# Side-chain swaps in a minibinder against a Paenibacillus hydrolase

Our target was a putative metal-dependent hydrolase from Paenibacillus, possibly just one domain of it.

Target sequence: MEQLRFPNGKFVFEGMSTVQMEQWINEVEKLPGELRAAIEGLDDEQLDVPYRTGGWTARQIVHHLADANMNMFSRFKLALTESNPTIKPFNEERWVITADTLNASPVTSLLIIDGLHARTSLLLRSMERPDFEKQFYHPEKGSQMKLSSLLAYMAWHGRHHVSHILSLRERMEW

Starting binder: MSRIEKLLKNYSSEELKEFKEELESMDLEEVKEEMEEFKRAVEELKEGFNDSDFFFYFMLDDFFDDLIAEKE

The two are predicted to dock like this:
């Protein structure tokens, strides 16, 4: 887990090469399949086990990925269509405890993620290098972020949460 | 606790603005040293990080890269 989170502490800043950008886009594109594989065969009781003490359940992680990636997709669209737009932050700790996140079948969010990631990867592959230099403003963090960094975060974020589910399965021998 | 560690633990937009202004006044080698301290601080604190904290890390890393490029 720690290795996947921070293997060398250098996920983002070797420069935005064509090869690195393609790798991140591929990771975004593959997330729906990887997420399905990660929860394959888990029943409702298993889905509702936290990945660690004080952590989210596997069910919550699946729904969170849909919610987070929906927000990130919007941020790409805003920055591509407006000049340094201000985005609306979302409180993930509060989102992850709403009734839908706690109770819905993971299939509902897998369906969202299918459509979302198909459109997101198509959008990302259409972007040229100057497009990745476009930015949005995060009002709670008080700073801009480039779309290249948002792409890197999106790829890492998907790996990060899938790894939580995989670690749970390994620990529980499921 | 270093200033970077304090900022990561107890984020404040006012403190971030002050920190950015200090970084902008530094020479290239000083900025690189702060970037290394930033990465070390993240390694030490990451066990307590939520997604918002990691997002902030990616955002600051972006700022460091731009600033270093400007000074080179």
């Amino acid at each position: 887990m720690e290795q996947l989170r921070f293997p060398n502490g250098k996920f983002v800043f070797e420069g935005m090469s064509t090869v690195q950008m393609e790798q991140w886009i591929n990771e975004v594109e593959k997330l729906p399949g990887e997420l399905r594989a990660a929860i394959e065969g888990l029943d409702d009781e298993q889905l509702d086990v936290p990945y660690r003490t004080g952590g989210w359940t596997a069910r919550q992680i699946v729904h969170h990925l849909a919610d987070a990636n929906m927000n990130m997709f919007s941020r790409f669209k805003l920055a591509l269509t407006e000049s340094n737009p201000t985005i609306k932050p979302f409180n993930e700790e509060r989102w992850v405890i709403t009734a839908d996140t706690l109770n819905a079948s993971p299939v509902t969010s897998l369906l969202i993620i299918d459509g979302l990631h198909a459109r997101t990867s198509l959008l990302l592959r259409s972007m040229e290098r100057p497009d990745f230099e476009k930015q949005f403003y995060h009002p709670e963090k008080g700073s801009q972020m480039k779309l290249s960094s948002l792409l890197a975060y999106m790829a890492w974020h998907g790996r990060h949460h899938v790894s939580h589910i995989l670690s749970l399965r390994e620990r529980m021998e499921w | 606790m270093s200033r970077i560690e304090k900022l990561l633990k107890n984020y404040s937009s006012e403190e971030l603005k002050e920190f950015k202004e200090e970084l902008e006044s530094m020479d290239l080698e000083e900025v690189k040293e702060e970037m290394e301290e930033f990465k070390r601080a993240v390694e030490e604190l990451k066990e307590g990080f939520n997604d918002s904290d990691f997002f902030f890390y990616f955002m600051l890393d972006d700022f460091f890269d731009d600033l270093i490029a400007e000074k080179e």

Every structure and outcome here was computed, not measured in an assay.

## 1. Candidate E47D/D61N

We began with two acidic binder residues. E47, on helix 3, sat near the like-charged target E2, and D61, on helix 4, rested against target F13.

The pair was predicted to be tolerated, with no real gain, so the starting design remained the running best. The shorter D47 made no lasting contact, while N61 still met target F13, which apparently needed no charged partner.

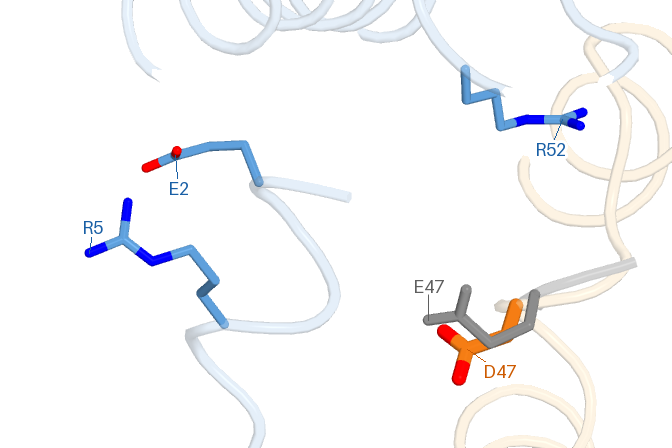
E47D near target E2, R5 and R52, with the old side chain gray, the new one orange and target residues blue. Throughout, dashed lines are the polar contacts of just the one model drawn; some don't hold up in repeat predictions, and the text doesn't count them.

## 2. Candidate E47D

Next came E47D by itself, shortening the acid beside target E2.

It came out level in the prediction and was not kept. D47 had no steady partner, so that nearby like charge had probably cost little.

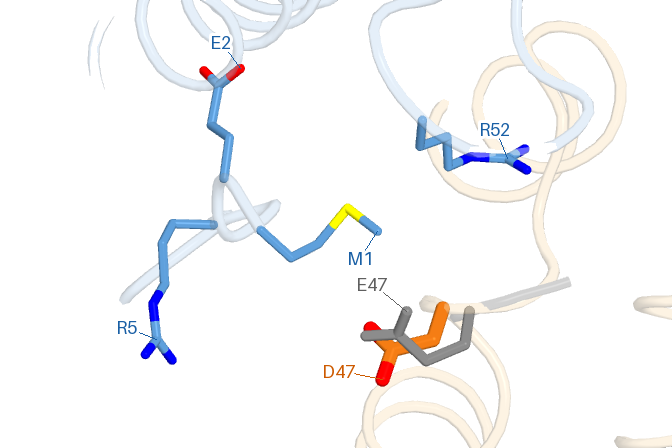
E47D with target M1, E2, R5 and R52.

## 3. Candidate K46S/D65N

Binder K46, on helix 3, only brushed target E2 and F6, and D65, on helix 4, grazed target F13.

Predicted binding hardly moved, and the running best stood. S46 and N65 still skimmed those phenylalanines. Binder V42 picked up target F11, while binder S52 lost a backbone hydrogen bond to target E92. Both swapped positions looked peripheral.

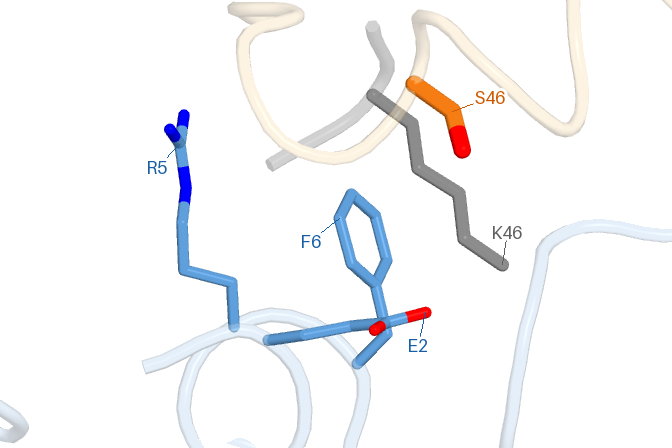
K46S with target E2, R5 and F6.

## 4. Candidate K39T/M59S

Binder K39 had no regular partner. M59, on helix 4, lay against target H138, K141, S143 and M145.

This candidate came out far behind in the prediction and was dropped. It had no reliable placement on the target. Serine may be too small and polar to fill methionine's space, although K39T could also have contributed.

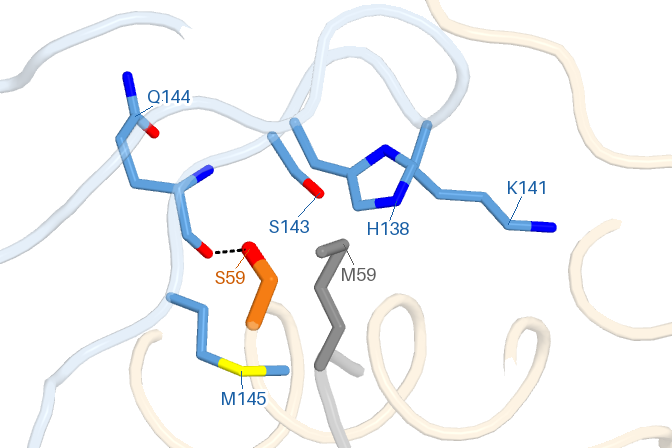
M59S with target H138, K141, S143, Q144 and M145.

## 5. Candidate D61N

Here D61N appeared alone, turning the acid against target F13 into an amide.

The swap was predicted to be neutral, leaving the running best unchanged. This time N61 did not hold on to target F13, suggesting that the contact was dispensable.

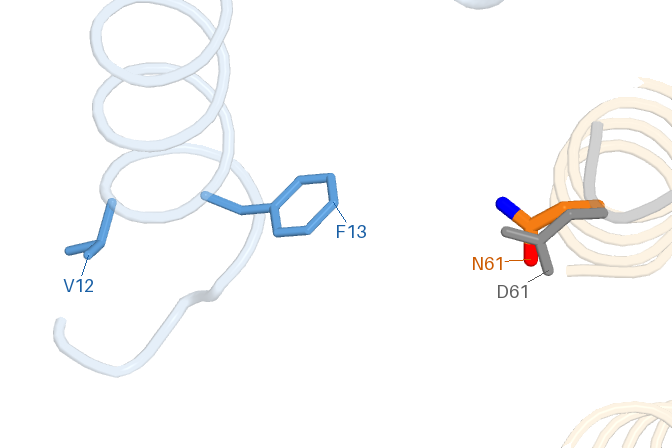
D61N with target V12 and F13.

## 6. Candidate N50T/F54P/M59A/D62P

Binder N50, in a loop, grazed target E92 and E93. On helix 4, F54 met target F6 and W156, and M59 lay along target H138, K141, S143 and M145. D62 hydrogen-bonded to target S149 and the K146 backbone, and formed a salt bridge with that lysine.

The set was predicted to be severely damaging and was discarded. No convincing complex emerged. Proline lacks the backbone NH that a helix relies on, so helix 4 may have been disrupted, and alanine offered little of methionine's bulk.

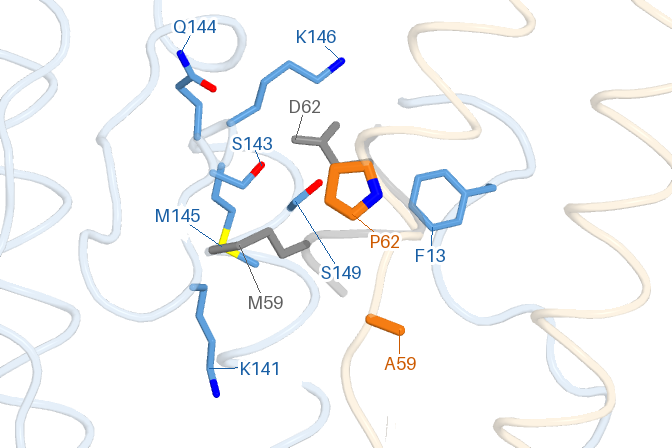
M59A and D62P overlaid on the earlier pose, with target K141, M145, K146 and S149.

## 7. Candidate K39I/D51T/F55Y/Y57W

Now consider binder D51, on helix 4, which hydrogen-bonded to target H64, H157 and H161. Nearby, F55 nestled among target F136, H138, M145 and Y153. Binder Y57 brushed target F6, and K39 had no stable contact.

The variant was predicted to bind far more weakly, and the running best held. Its position was uncertain. Threonine probably could not replace a carboxylate among the histidines, and tyrosine's hydroxyl may have crowded the pocket, but neither was tested alone.

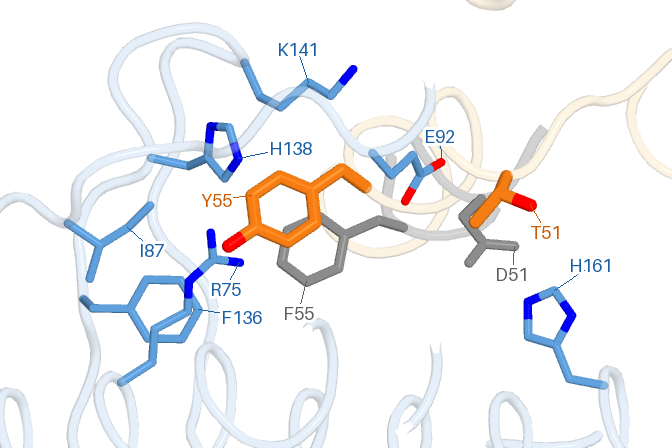
D51T and F55Y overlaid on the earlier pose, with target E92, F136, H138 and H161.

## 8. Candidate E47I

We returned to binder E47, beside target E2, this time with a branched hydrophobic replacement.

This single swap was expected to hurt badly and was not kept. The binder no longer had a dependable docking position, which the old contacts did not explain. Since aspartate was tolerated, the end of helix 3 may prefer an acidic or polar residue.

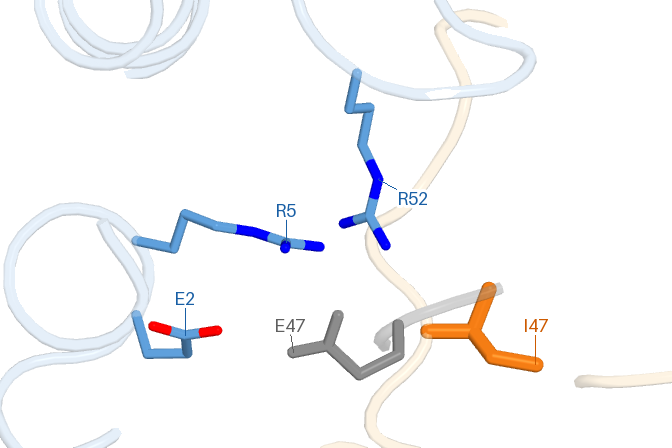
E47I overlaid on the earlier pose, with target E2, R5 and R52.

## 9. Candidate L16V

Over on helix 2, binder L16 made only glancing contact with target K141 and G142.

Valine was predicted to strengthen binding, and L16V became the running best. V16 settled against target K141, as did binder F55, although binder Y11 lost its hydrogen bonds to the backbone of target E140 and K141. Perhaps the shorter side chain let this target loop fit more comfortably.

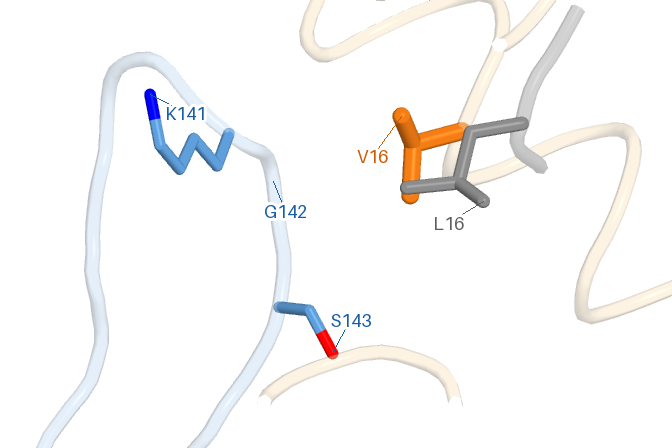
L16V with target K141, G142 and S143.

## 10. Candidate D61N/D62Q

In the running best, binder D61 had no steady contact. D62 still had its salt bridge to target K146 and its hydrogen bonds to that residue's backbone and target S149.

The pair came out ahead in the prediction and was carried forward. The binder shifted, and its F54 and Y57 left target F6 and F11, respectively. N61 found no partner. Q62 gave up the salt bridge and backbone bond, but still lay against target K146 and bonded to S149. Given D61N's earlier neutrality, glutamine's longer reach was a plausible cause, though it was never isolated.

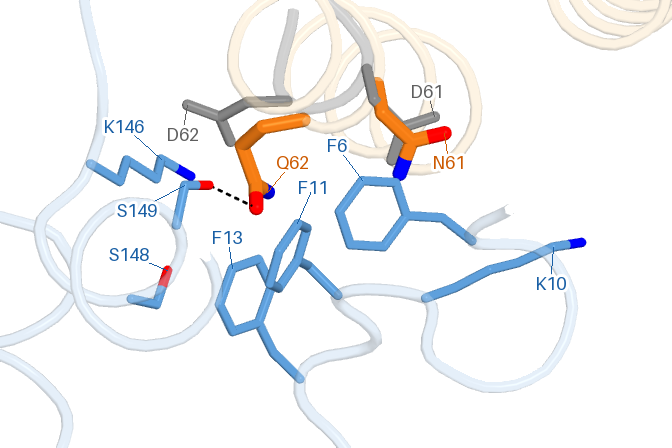
D62Q and D61N with target F13, K146, S148 and S149.

## 11. Candidate Y11I/E43W/E47D/D51Y

Binder Y11, in a loop, leaned on and hydrogen-bonded to target K141. E43 and E47 had no lasting contacts, and D51 was bonded to target H64, H157 and H161.

These swaps were predicted to weaken binding sharply, so the running best stayed. In a shifted pose, I11 still touched target K141 without the hydrogen bond, W43 reached target G9 and K10, and D47 made a backbone hydrogen bond with target R5. Y51 pressed against target H64, A68, M72 and F90, among others, but lost the histidine hydrogen bonds. Extra packing apparently could not replace the lost polar interactions.

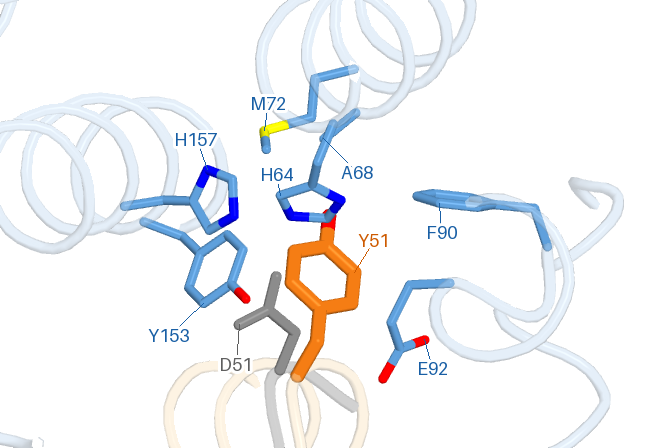
D51Y with target H64, A68, M72, F90 and H157.

## 12. Candidate V16T/S52L/F54Y/M59L

Binder V16 now only grazed target K141 through S143. S52 hydrogen-bonded to target K141, F54 rested on target W156, and M59 spanned target H138, K141 and S143 through M145.

The prediction put this candidate far behind, and it was set aside. T16 and L52 touched target K141 without hydrogen bonding, and Y54 kept target W156. L59 no longer reached target H138 or Q144, while binder F55 lost target K141 and L150. Losing serine's hydroxyl and methionine's flexible length may both have mattered.

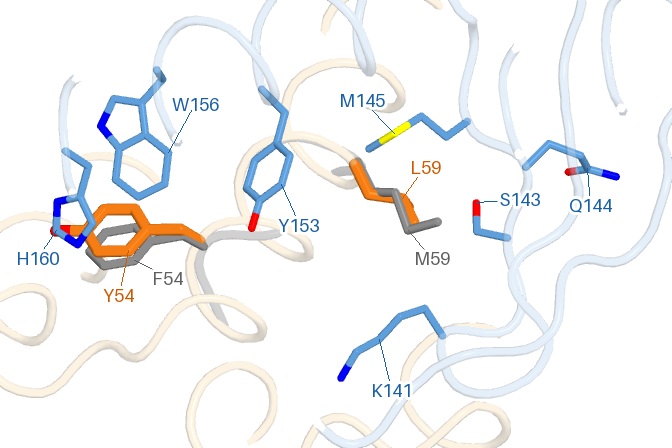
M59L and F54Y with target K141, S143, M145 and W156.

## 13. Candidate E47D

E47D came up again, now in a design where binder E47 had no regular partner.

It was expected neither to help nor to hurt, and was not adopted. D47 also stayed clear of the target, so the acid's length seemed unimportant.

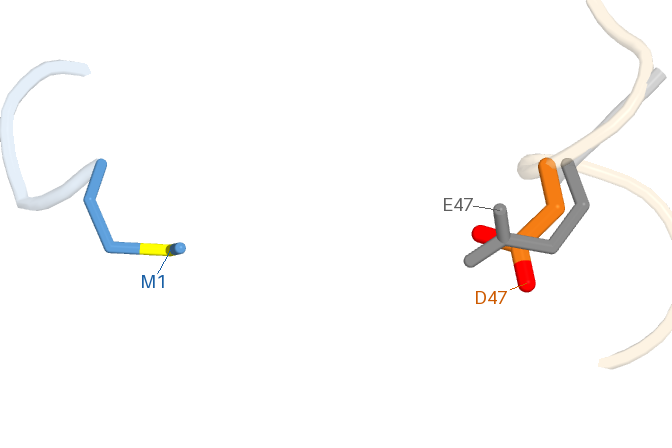
E47D with target M1.

## 14. Candidate Y11H/F55A/Y57P/D65E

Binder Y11 was bonded to target K141, and F55 filled the pocket around target F136, H138, M145 and Y153. Y57 skimmed target F6, while D65 had no persistent contact.

The combination was predicted to be highly damaging, and the running best remained. The binder could not be placed with confidence. An emptied pocket and a proline within helix 4 were the likeliest explanations.

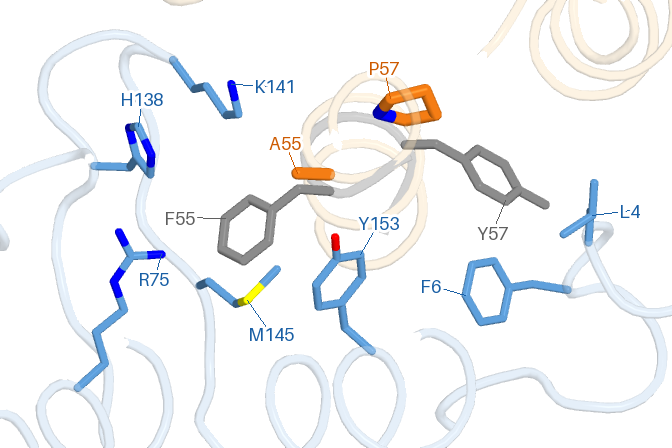
F55A and Y57P overlaid on the earlier pose, with target F6, H138, M145 and Y153.

## 15. Candidate Y11H/S12T/E43D/E47D

Of these binder residues, only Y11 held a steady contact, lying against and hydrogen-bonding to target K141.

This variant was predicted to bind more tightly and became the running best. H11 preserved both interactions, T12 brushed target E140, and neither aspartate engaged. Binder S13 gained hydrogen bonds to the backbone of target P139 and E140, and binder K17 met target G142, although binder F55 lost target K141. The loop swaps may have seated helix 2 better, but no single swap could take the credit.

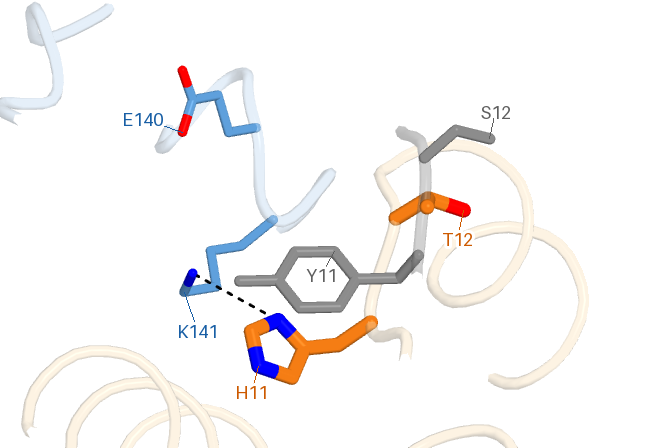
Y11H and S12T with target E140 and K141.

## What this target wants from a binder

That candidate was the overall best, far ahead of the start in the prediction. It carried Y11H, S12T, L16V, E43D, E47D, D61N and D62Q.

Final binder: MSRIEKLLKNHTSEEVKEFKEELESMDLEEVKEEMEEFKRAVDELKDGFNDSDFFFYFMLNQFFDDLIAEKE

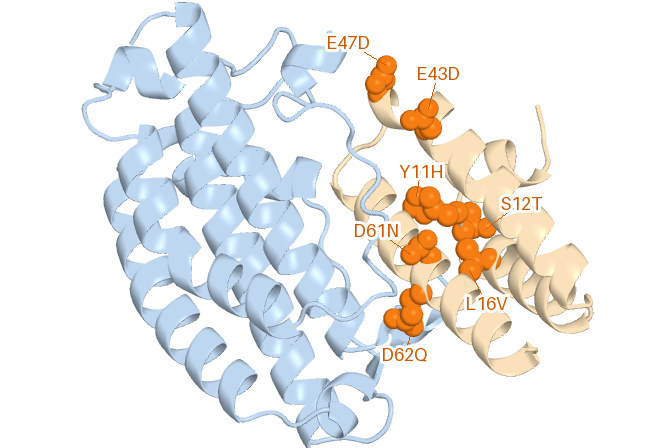
The final complex, with the target pale blue, the binder pale orange and side chains changed from the start as orange spheres.

The predictions favored an intact binder helix 4 at the heart of the interface. There, D51 offered a carboxylate to target H64, H157 and H161. Aromatic F54 and F58 covered target W156, F55 filled the pocket by target F136 and Y153, and the long, flexible M59 reached target H138 and M145. Farther along, polar Q62 bonded to target S149 and, once more, the K146 backbone, while acidic D66 paired with that lysine.

Around target P139 through S143, the predictions favored compact binder V16 and hydrogen-bonding side chains such as H11, S13, K20 and S52.

They argued against isoleucine at binder position 47, prolines in helix 4, and replacing D51, F55 or M59. Only the first of those warnings came from a single swap, so the others are inferences from grouped changes.